# Interface mutants of a nanobody designed against a bacterial DsrE family protein

The target is a bacterial DsrE family protein.

Target sequence: MEEKQEKIVYFCTSGADNAEKASICFAMANAGMALDMDVKVALQGKAVQLAQKGFTDHVPATGGFPALKKLISDYIAQGGEIHVCKPCMEERNIADSDLIEGAQVTAGGTLNIMAAASDAQMVY

Starting nanobody sequence: QLQLVESGGGLVQAGGSMRLSCAASGTISSYIVGWHRQAPGKQRELVAKIFGDLPDYDDSVKGRFTISRDNTKNTVYLQMNSLKVEDTAVYYCAAFDLARGWWGYWGQGTQVTVSS

This is the structural model for those sequences.
């Protein structure tokens, strides 16, 4: 009988304005993937810019972490899910076509459903 | 900085066995430790990892390879049985830093060659 896989959702609300918090979010998401958890990352507010093509090229490594671009690319390479808040994109004039490969647009109510269906939620 | 040193590689006949060791310069209990391999012309791939008492394996090695650790010696082992020619590769020990979210520490690698 297979062991139940823990489901965890990481909410990131910090962008370049707090690159250390954004880095913690993706470092923990990577750790969750490495521990074989069912991991989802949700980007809200300013953090939606982290999924915008080219944006993280300009964010230097901070807080003793690898560069945020590296953390995100590793997360996607492991099959990690990135859900980007549509209203937050619209507020910032970010089109769906502006998102990096591996990020998906998610309607507002869906993020609540994701959180409610998970075993744990962490906010950064 | 955590340092990792592999040993135990060499030449072995197909169907044979070999044990690799990874000696760490410090405490490894807080890391996921994994064995990655890179065959000529191929990308590096994770074949086995262990965290706590929980091993995990790539499908290509399940039932043939066993990863284990000895925390008192800060050492991780890879027991490789029923070796195949396609297992020929450089084997790297690596440690995943759970706080930083990446494979941040790597050994220099040890060659394993399986002859037919």
């Amino acid at each position: 009988m297979e062991e139940k896989q823990e489901k965890i959702v990481y909410f990131c609300t910090s962008g370049a304005d707090n690159a250390e918090k954004a880095s913690i979010c993706f470092a923990m998401a990577n750790a969750g993937m490495a521990l074989d958890m069912d991991v989802k990352v949700a980007l809200q507010g300013k953090a939606v810019q982290l999924a915008q093509k080219g944006f993280t090229d300009h964010v230097p490594a901070t807080g003793g972490f690898p560069a945020l671009k590296k953390l995100i690319s590793d997360y996607i390479a492991q099959g990690g899910e990135i859900h980007v808040c549509k209203p937050c994109m619209e507020e910032r004039n970010i089109a769906d076509s502006d998102l990096i490969e591996g990020a998906q647009v998610t309607a507002g109510g869906t993020l609540n459903i994701m959180a409610a269906a998970s075993d744990a939620q962490m906010v950064y | 900085q955590l340092q990792l040193v592999e040993s135990g590689g060499g030449l072995v006949q197909a169907g044979g066995s070999m044990r690799l060791s990874c000696a760490a310069s410090g405490t490894i209990s807080s890391y996921i430790v994994g064995w990655h391999r890179q065959a000529p012309g191929k990308q590096r791939e994770l074949v086995a990892k262990i965290f706590g008492d929980l091993p995990d394996y790539d499908d290509s090695v399940k039932g043939r390879f066993t990863i284990s650790r000895d925390n008192t010696k800060n050492t991780v082992y890879l027991q490789m049985n029923s070796l195949k020619v396609e297992d020929t590769a450089v084997y790297y020990c690596a440690a995943f830093d759970l706080a930083r979210g990446w494979w941040g520490y790597w050994g220099q690698g040890t060659q394993v060659t399986v002859s037919s």

All structures and binding outcomes described here are computer predictions, not measurements.

## CDR2 and target D36

The first mutant, D56R in the nanobody's CDR2, is predicted to be advantageous. The original aspartate lies close to target D36, placing like charges together, whereas arginine forms a salt bridge with that residue. Relief of the repulsion, the new attraction or both could account for the gain. This mutant becomes the template, the best design so far, on which the next mutation is made.

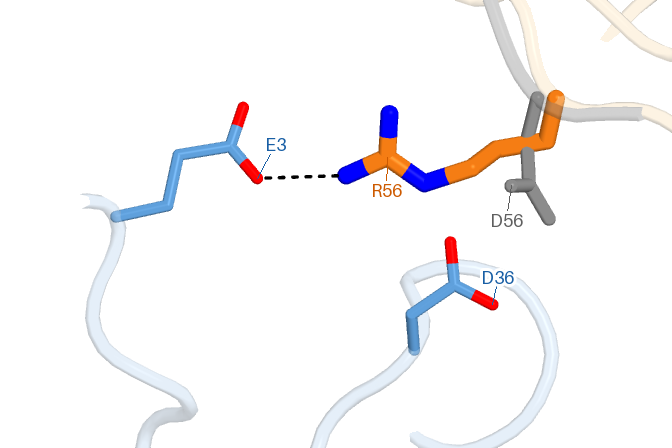
Binder mutation D56R near target E3 and D36, with the old side chain in gray, the new one in orange and target residues in blue. Each close-up shows one of several predicted models, with close polar atoms joined by dashes; some don't hold up in repeat predictions, and the text doesn't count them.

## CDR3 against the target helix and the loop around G64

With L98F, predicted binding is much weaker, and the template keeps its leucine. Both side chains rest against target A31 and L35, while binder R100 loses a hydrogen bond to the backbone of target G63 in the mutant. The contacts alone do not explain so large a drop, but a rigid aromatic ring may fit this helical surface less well than leucine.

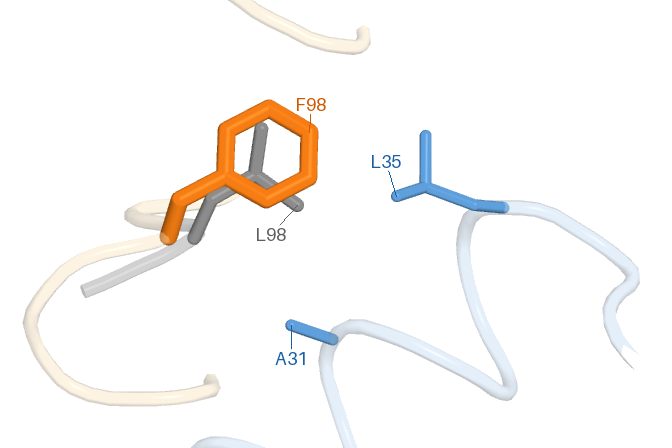
Binder mutation L98F with target A31 and L35.

R100Y is predicted to be tolerated, with no clear gain, and is not carried forward. Tyrosine lies against target G64 and F65 as arginine does, but lacks the hydrogen bond to the G63 backbone. Neither that bond nor the positive charge appears essential here.

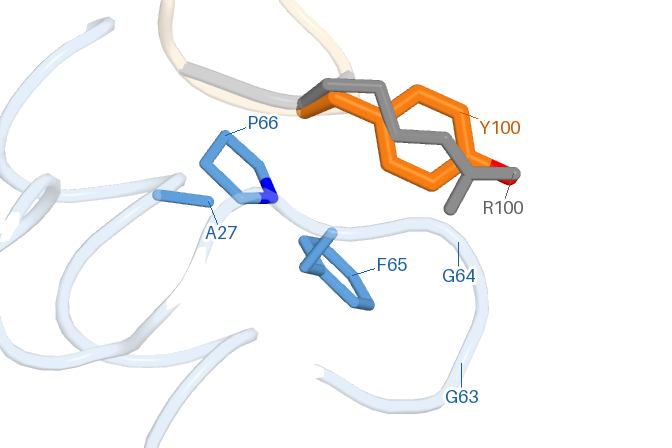
Binder mutation R100Y with target A27 and loop residues G63 to P66.

R100P, at the same position, is predicted to be severely damaging, so arginine stays. The mutant cannot be placed reliably on the target, leaving no contacts to compare with those arginine makes along the loop. Proline restricts backbone geometry and has no amide hydrogen, so it may distort CDR3 in a way that tyrosine does not.

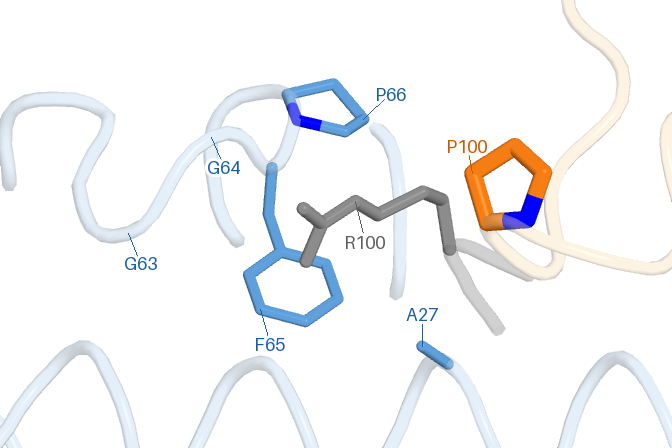
Binder mutation R100P with target A27 and loop residues G63 to P66.

## CDR2 at the end of the target helix

Predicted affinity decreases sharply with K49E, and the template is unchanged. Lysine donates a hydrogen bond to the backbone of target A34 and forms a salt bridge with target D36. Glutamate does neither and only grazes A34. Binder R56 picks up a hydrogen bond to the A34 backbone and closer contact with D36, but this apparently cannot make up for reversing a charge beside an acidic site.

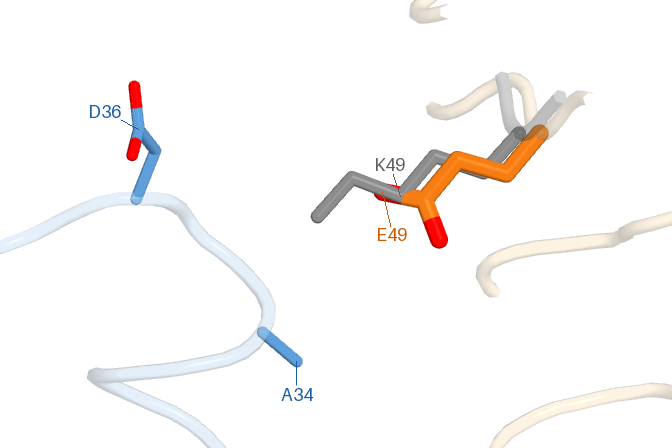
Binder mutation K49E with target A34 and D36.

F51R is computed to be highly favorable and joins D56R in the template. Phenylalanine offers only nonpolar contact with target L35. Arginine preserves contact with that residue while adding a hydrogen bond to its backbone and a salt bridge to target D36. A positive group suits the end of a helix, where backbone carbonyls are exposed.

The nanobody also settles into a different orientation. Its framework residue Q43 meets target E101 and hydrogen bonds to the backbone there, and framework R44 bonds to target S73. Binder R100, meanwhile, gives up its G63 hydrogen bond and its packing against target G64 and F65. The gain may reflect this wider rearrangement as well as the local chemistry.

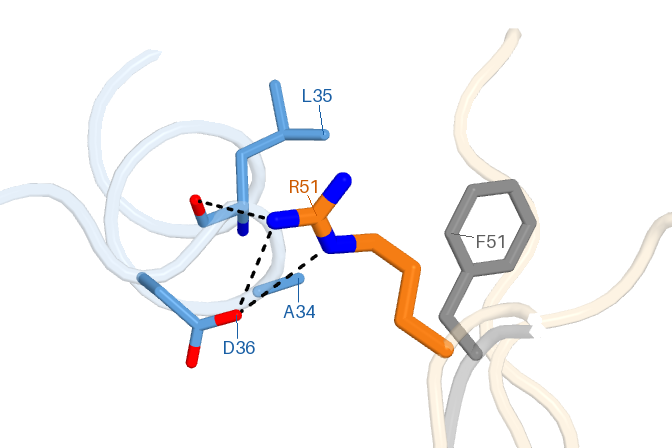
Binder mutation F51R with target A34, L35 and D36, with the old binder superimposed on the new pose.

## CDR3 and CDR2 around target A34

The CDR3 mutation F96M is predicted to be harmful and is not retained. Phenylalanine spans target N30, A31 and A34, whereas methionine engages only A34. The small alanine side chains probably leave a flat patch that a broad ring covers better than a flexible chain.

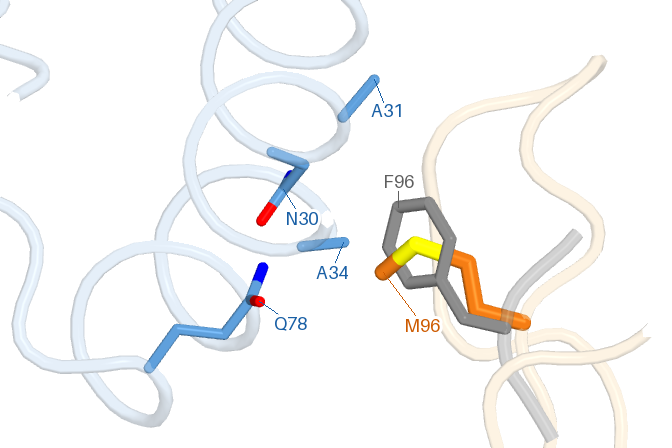
Binder mutation F96M with target N30, A31, A34 and Q78.

In CDR2, K49Y makes predicted binding far weaker, so lysine remains. In this template, lysine hydrogen bonds to the backbone of target M33 and A34 and pairs with the charge of D36. Tyrosine offers a hydrogen bond to D36 instead, and binder R51 also loses its salt bridge to that residue. Together with K49E, this suggests that the site favors a positive group able to reach the helix backbone.

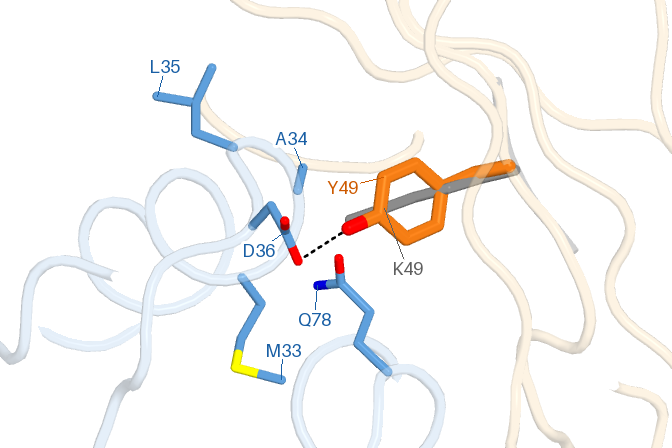
Binder mutation K49Y with target M33 to D36 and Q78.

## CDR3 near target P66 and K70

Predicted affinity increases with W102H, which is added to the template. Tryptophan lies against target F65, P66 and L71. The smaller histidine keeps the P66 contact and hydrogen bonds to target K70, while the backbone of neighboring binder G101 gains a hydrogen bond to target N30. The benefit could come from shedding bulk and letting CDR3 sit more comfortably, so it cannot simply be assigned to the K70 bond.

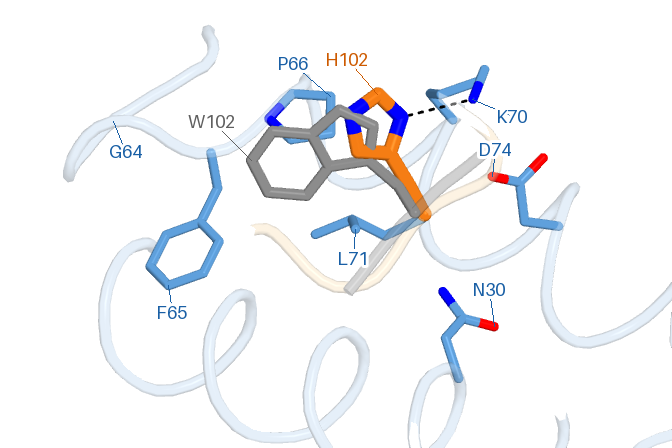
Binder mutation W102H with target N30, F65, P66, K70, L71 and nearby residues.

## CDR2 and CDR3 along the target helix from N30 to L35

R51Y is computed to be strongly unfavorable, and the template keeps arginine. Tyrosine still touches target L35 but loses the bond to its backbone and the salt bridge to target D36. The nanobody reorients, returning its R100 to target G63, G64 and F65. Framework Q43 loses its hydrogen bond to target E101, and framework R44 loses its polar links to target S73 and D74. This near reversal of F51R supports a role for arginine in setting the orientation.

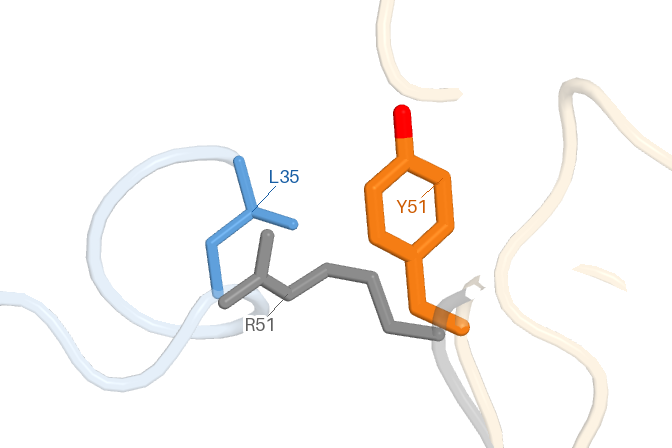
Binder mutation R51Y with target L35, with the old binder superimposed on the new pose.

F96V is predicted to be very damaging and is set aside. Valine retains contact with target A34 but does not reach N30 or A31 as phenylalanine does. The nanobody moves, and the polar links from its Q43 and R44 to target E101, S73 and D74 break. New contacts from binder I32 to target L35, and from binder R100 to target G63 and F65, do not appear to compensate.

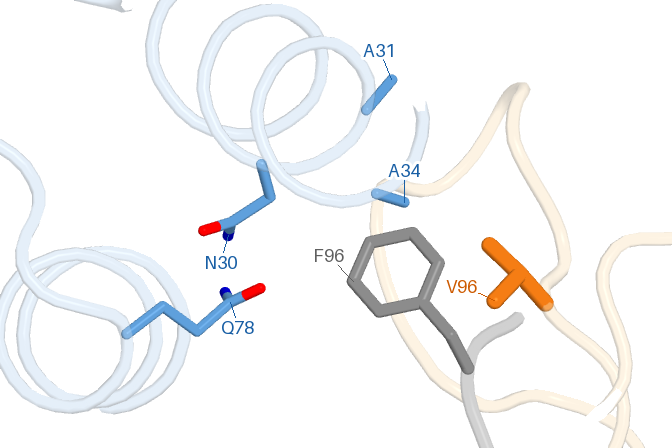
Binder mutation F96V with target N30, A31, A34 and Q78.

## CDR3 positions 101 to 103

H102A is predicted to be harmless but offers no advantage, so histidine stays. Alanine gives up the hydrogen bond to target K70 and makes only glancing contact with target P66, K70, L71 and D74. Binder R44 also comes near the like charge of K70. Since alanine does about as well as histidine, the earlier gain from W102H probably owes more to removing tryptophan than to any bond histidine makes.

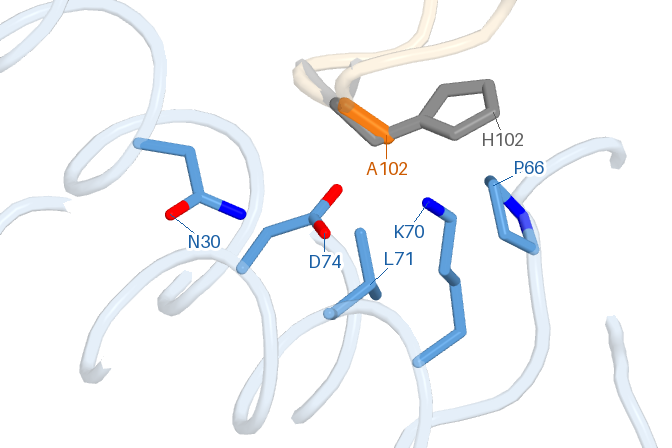
Binder mutation H102A with target N30, P66, K70, L71 and D74.

Predicted binding is essentially unchanged by G101M, and glycine is kept. The glycine backbone hydrogen bonds to target N30, whereas methionine lies across target A27, M28, A31 and F65. Elsewhere, hydrogen bonds are lost between binder H102 and target K70, and between the binder W103 backbone and target D74. The added nonpolar contact may roughly offset these polar losses.

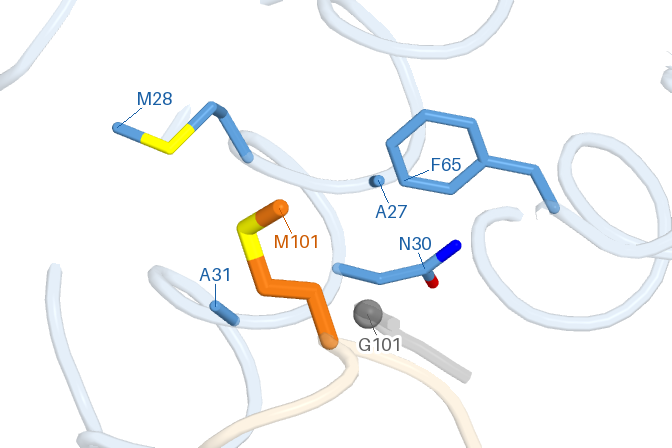
Binder mutation G101M with target A27, M28, N30, A31 and F65.

W103Y is computed to be neutral and does not replace the template. Tyrosine preserves the hydrogen bonds from the binder backbone to target K70 and D74, along with contact to target Q78, but no longer rests against D74. The full size of the tryptophan ring therefore seems dispensable.

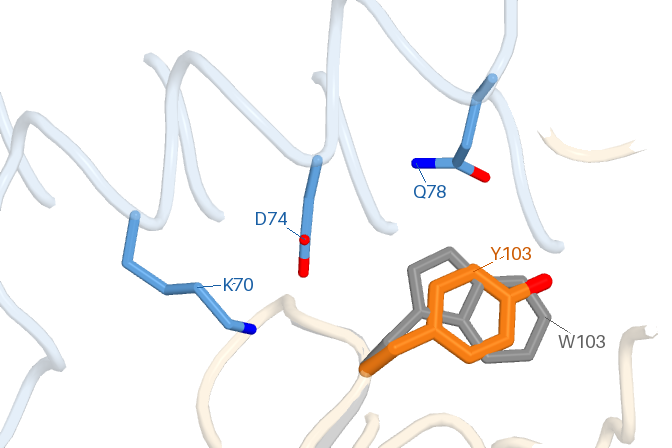
Binder mutation W103Y with target K70, D74 and Q78.

## The target surface around A34, D36 and Q78

R56Y leaves predicted affinity about the same, and arginine is retained. Tyrosine forfeits the salt bridge to target D36 and only brushes that residue and target Q78. With binder K49 and R51 already paired to D36, further positive charge seems to add little. Removal of the aspartate may thus explain much of the benefit of D56R, although that mutation is assessed in a template without R51.

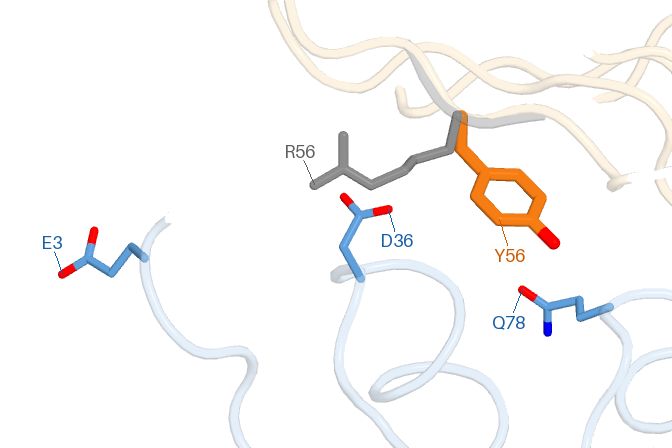
Binder mutation R56Y with target E3, D36 and Q78.

For F96T, predicted binding is much weaker, so phenylalanine stays. Threonine loses the contacts with target N30 and A31 and scarcely reaches A34, while binder L98 parts from target L35. Methionine, valine and threonine all cover less of the helix than phenylalanine, and the short, branched side chains fare worst, suggesting that reach and breadth matter here.

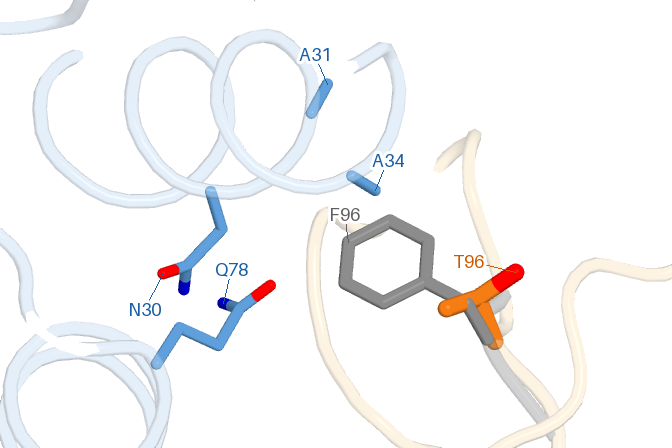
Binder mutation F96T with target N30, A31, A34 and Q78.

## The whole interface

The best design overall is F51R/D56R/W102H. Its predicted binding is much stronger than that of the starting nanobody, and its interface is modelled with confidence.

Final nanobody sequence: QLQLVESGGGLVQAGGSMRLSCAASGTISSYIVGWHRQAPGKQRELVAKIRGDLPRYDDSVKGRFTISRDNTKNTVYLQMNSLKVEDTAVYYCAAFDLARGHWGYWGQGTQVTVSS

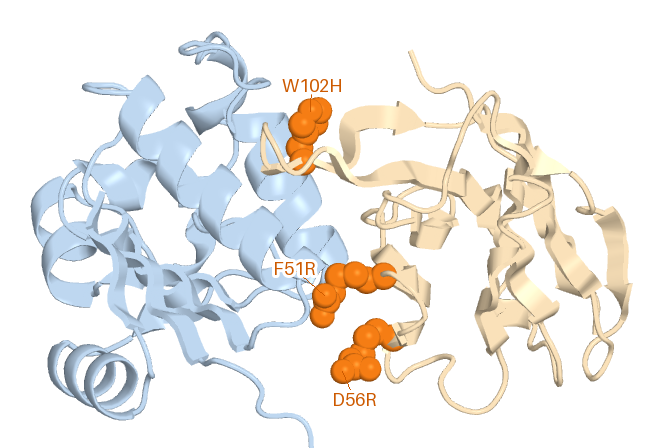
The final complex, with the target in pale blue, the binder in pale orange and the side chains of F51R/D56R/W102H as orange spheres.

The predictions favor long, positive side chains at binder positions 49 and 51, where lysine and arginine engage target D36 and the backbone at the end of the adjoining helix. Along that helix, they favor a broad aromatic ring at binder position 96 and leucine over phenylalanine at 98. The preferred orientation also brings framework Q43, R44 and L46 against target E101 and the helix from S73 to Q78, although no mutant tests these framework residues directly.

Other binder positions are more permissive: 56, 100 and 103 accept tyrosine, 101 accepts methionine, and 102 is served about equally by histidine and alanine. The predictions argue against acidic residues at 49 or 56, aromatic residues in place of the charges at 49 and 51, smaller nonaromatic side chains at 96, proline at 100 and bulky tryptophan at 102.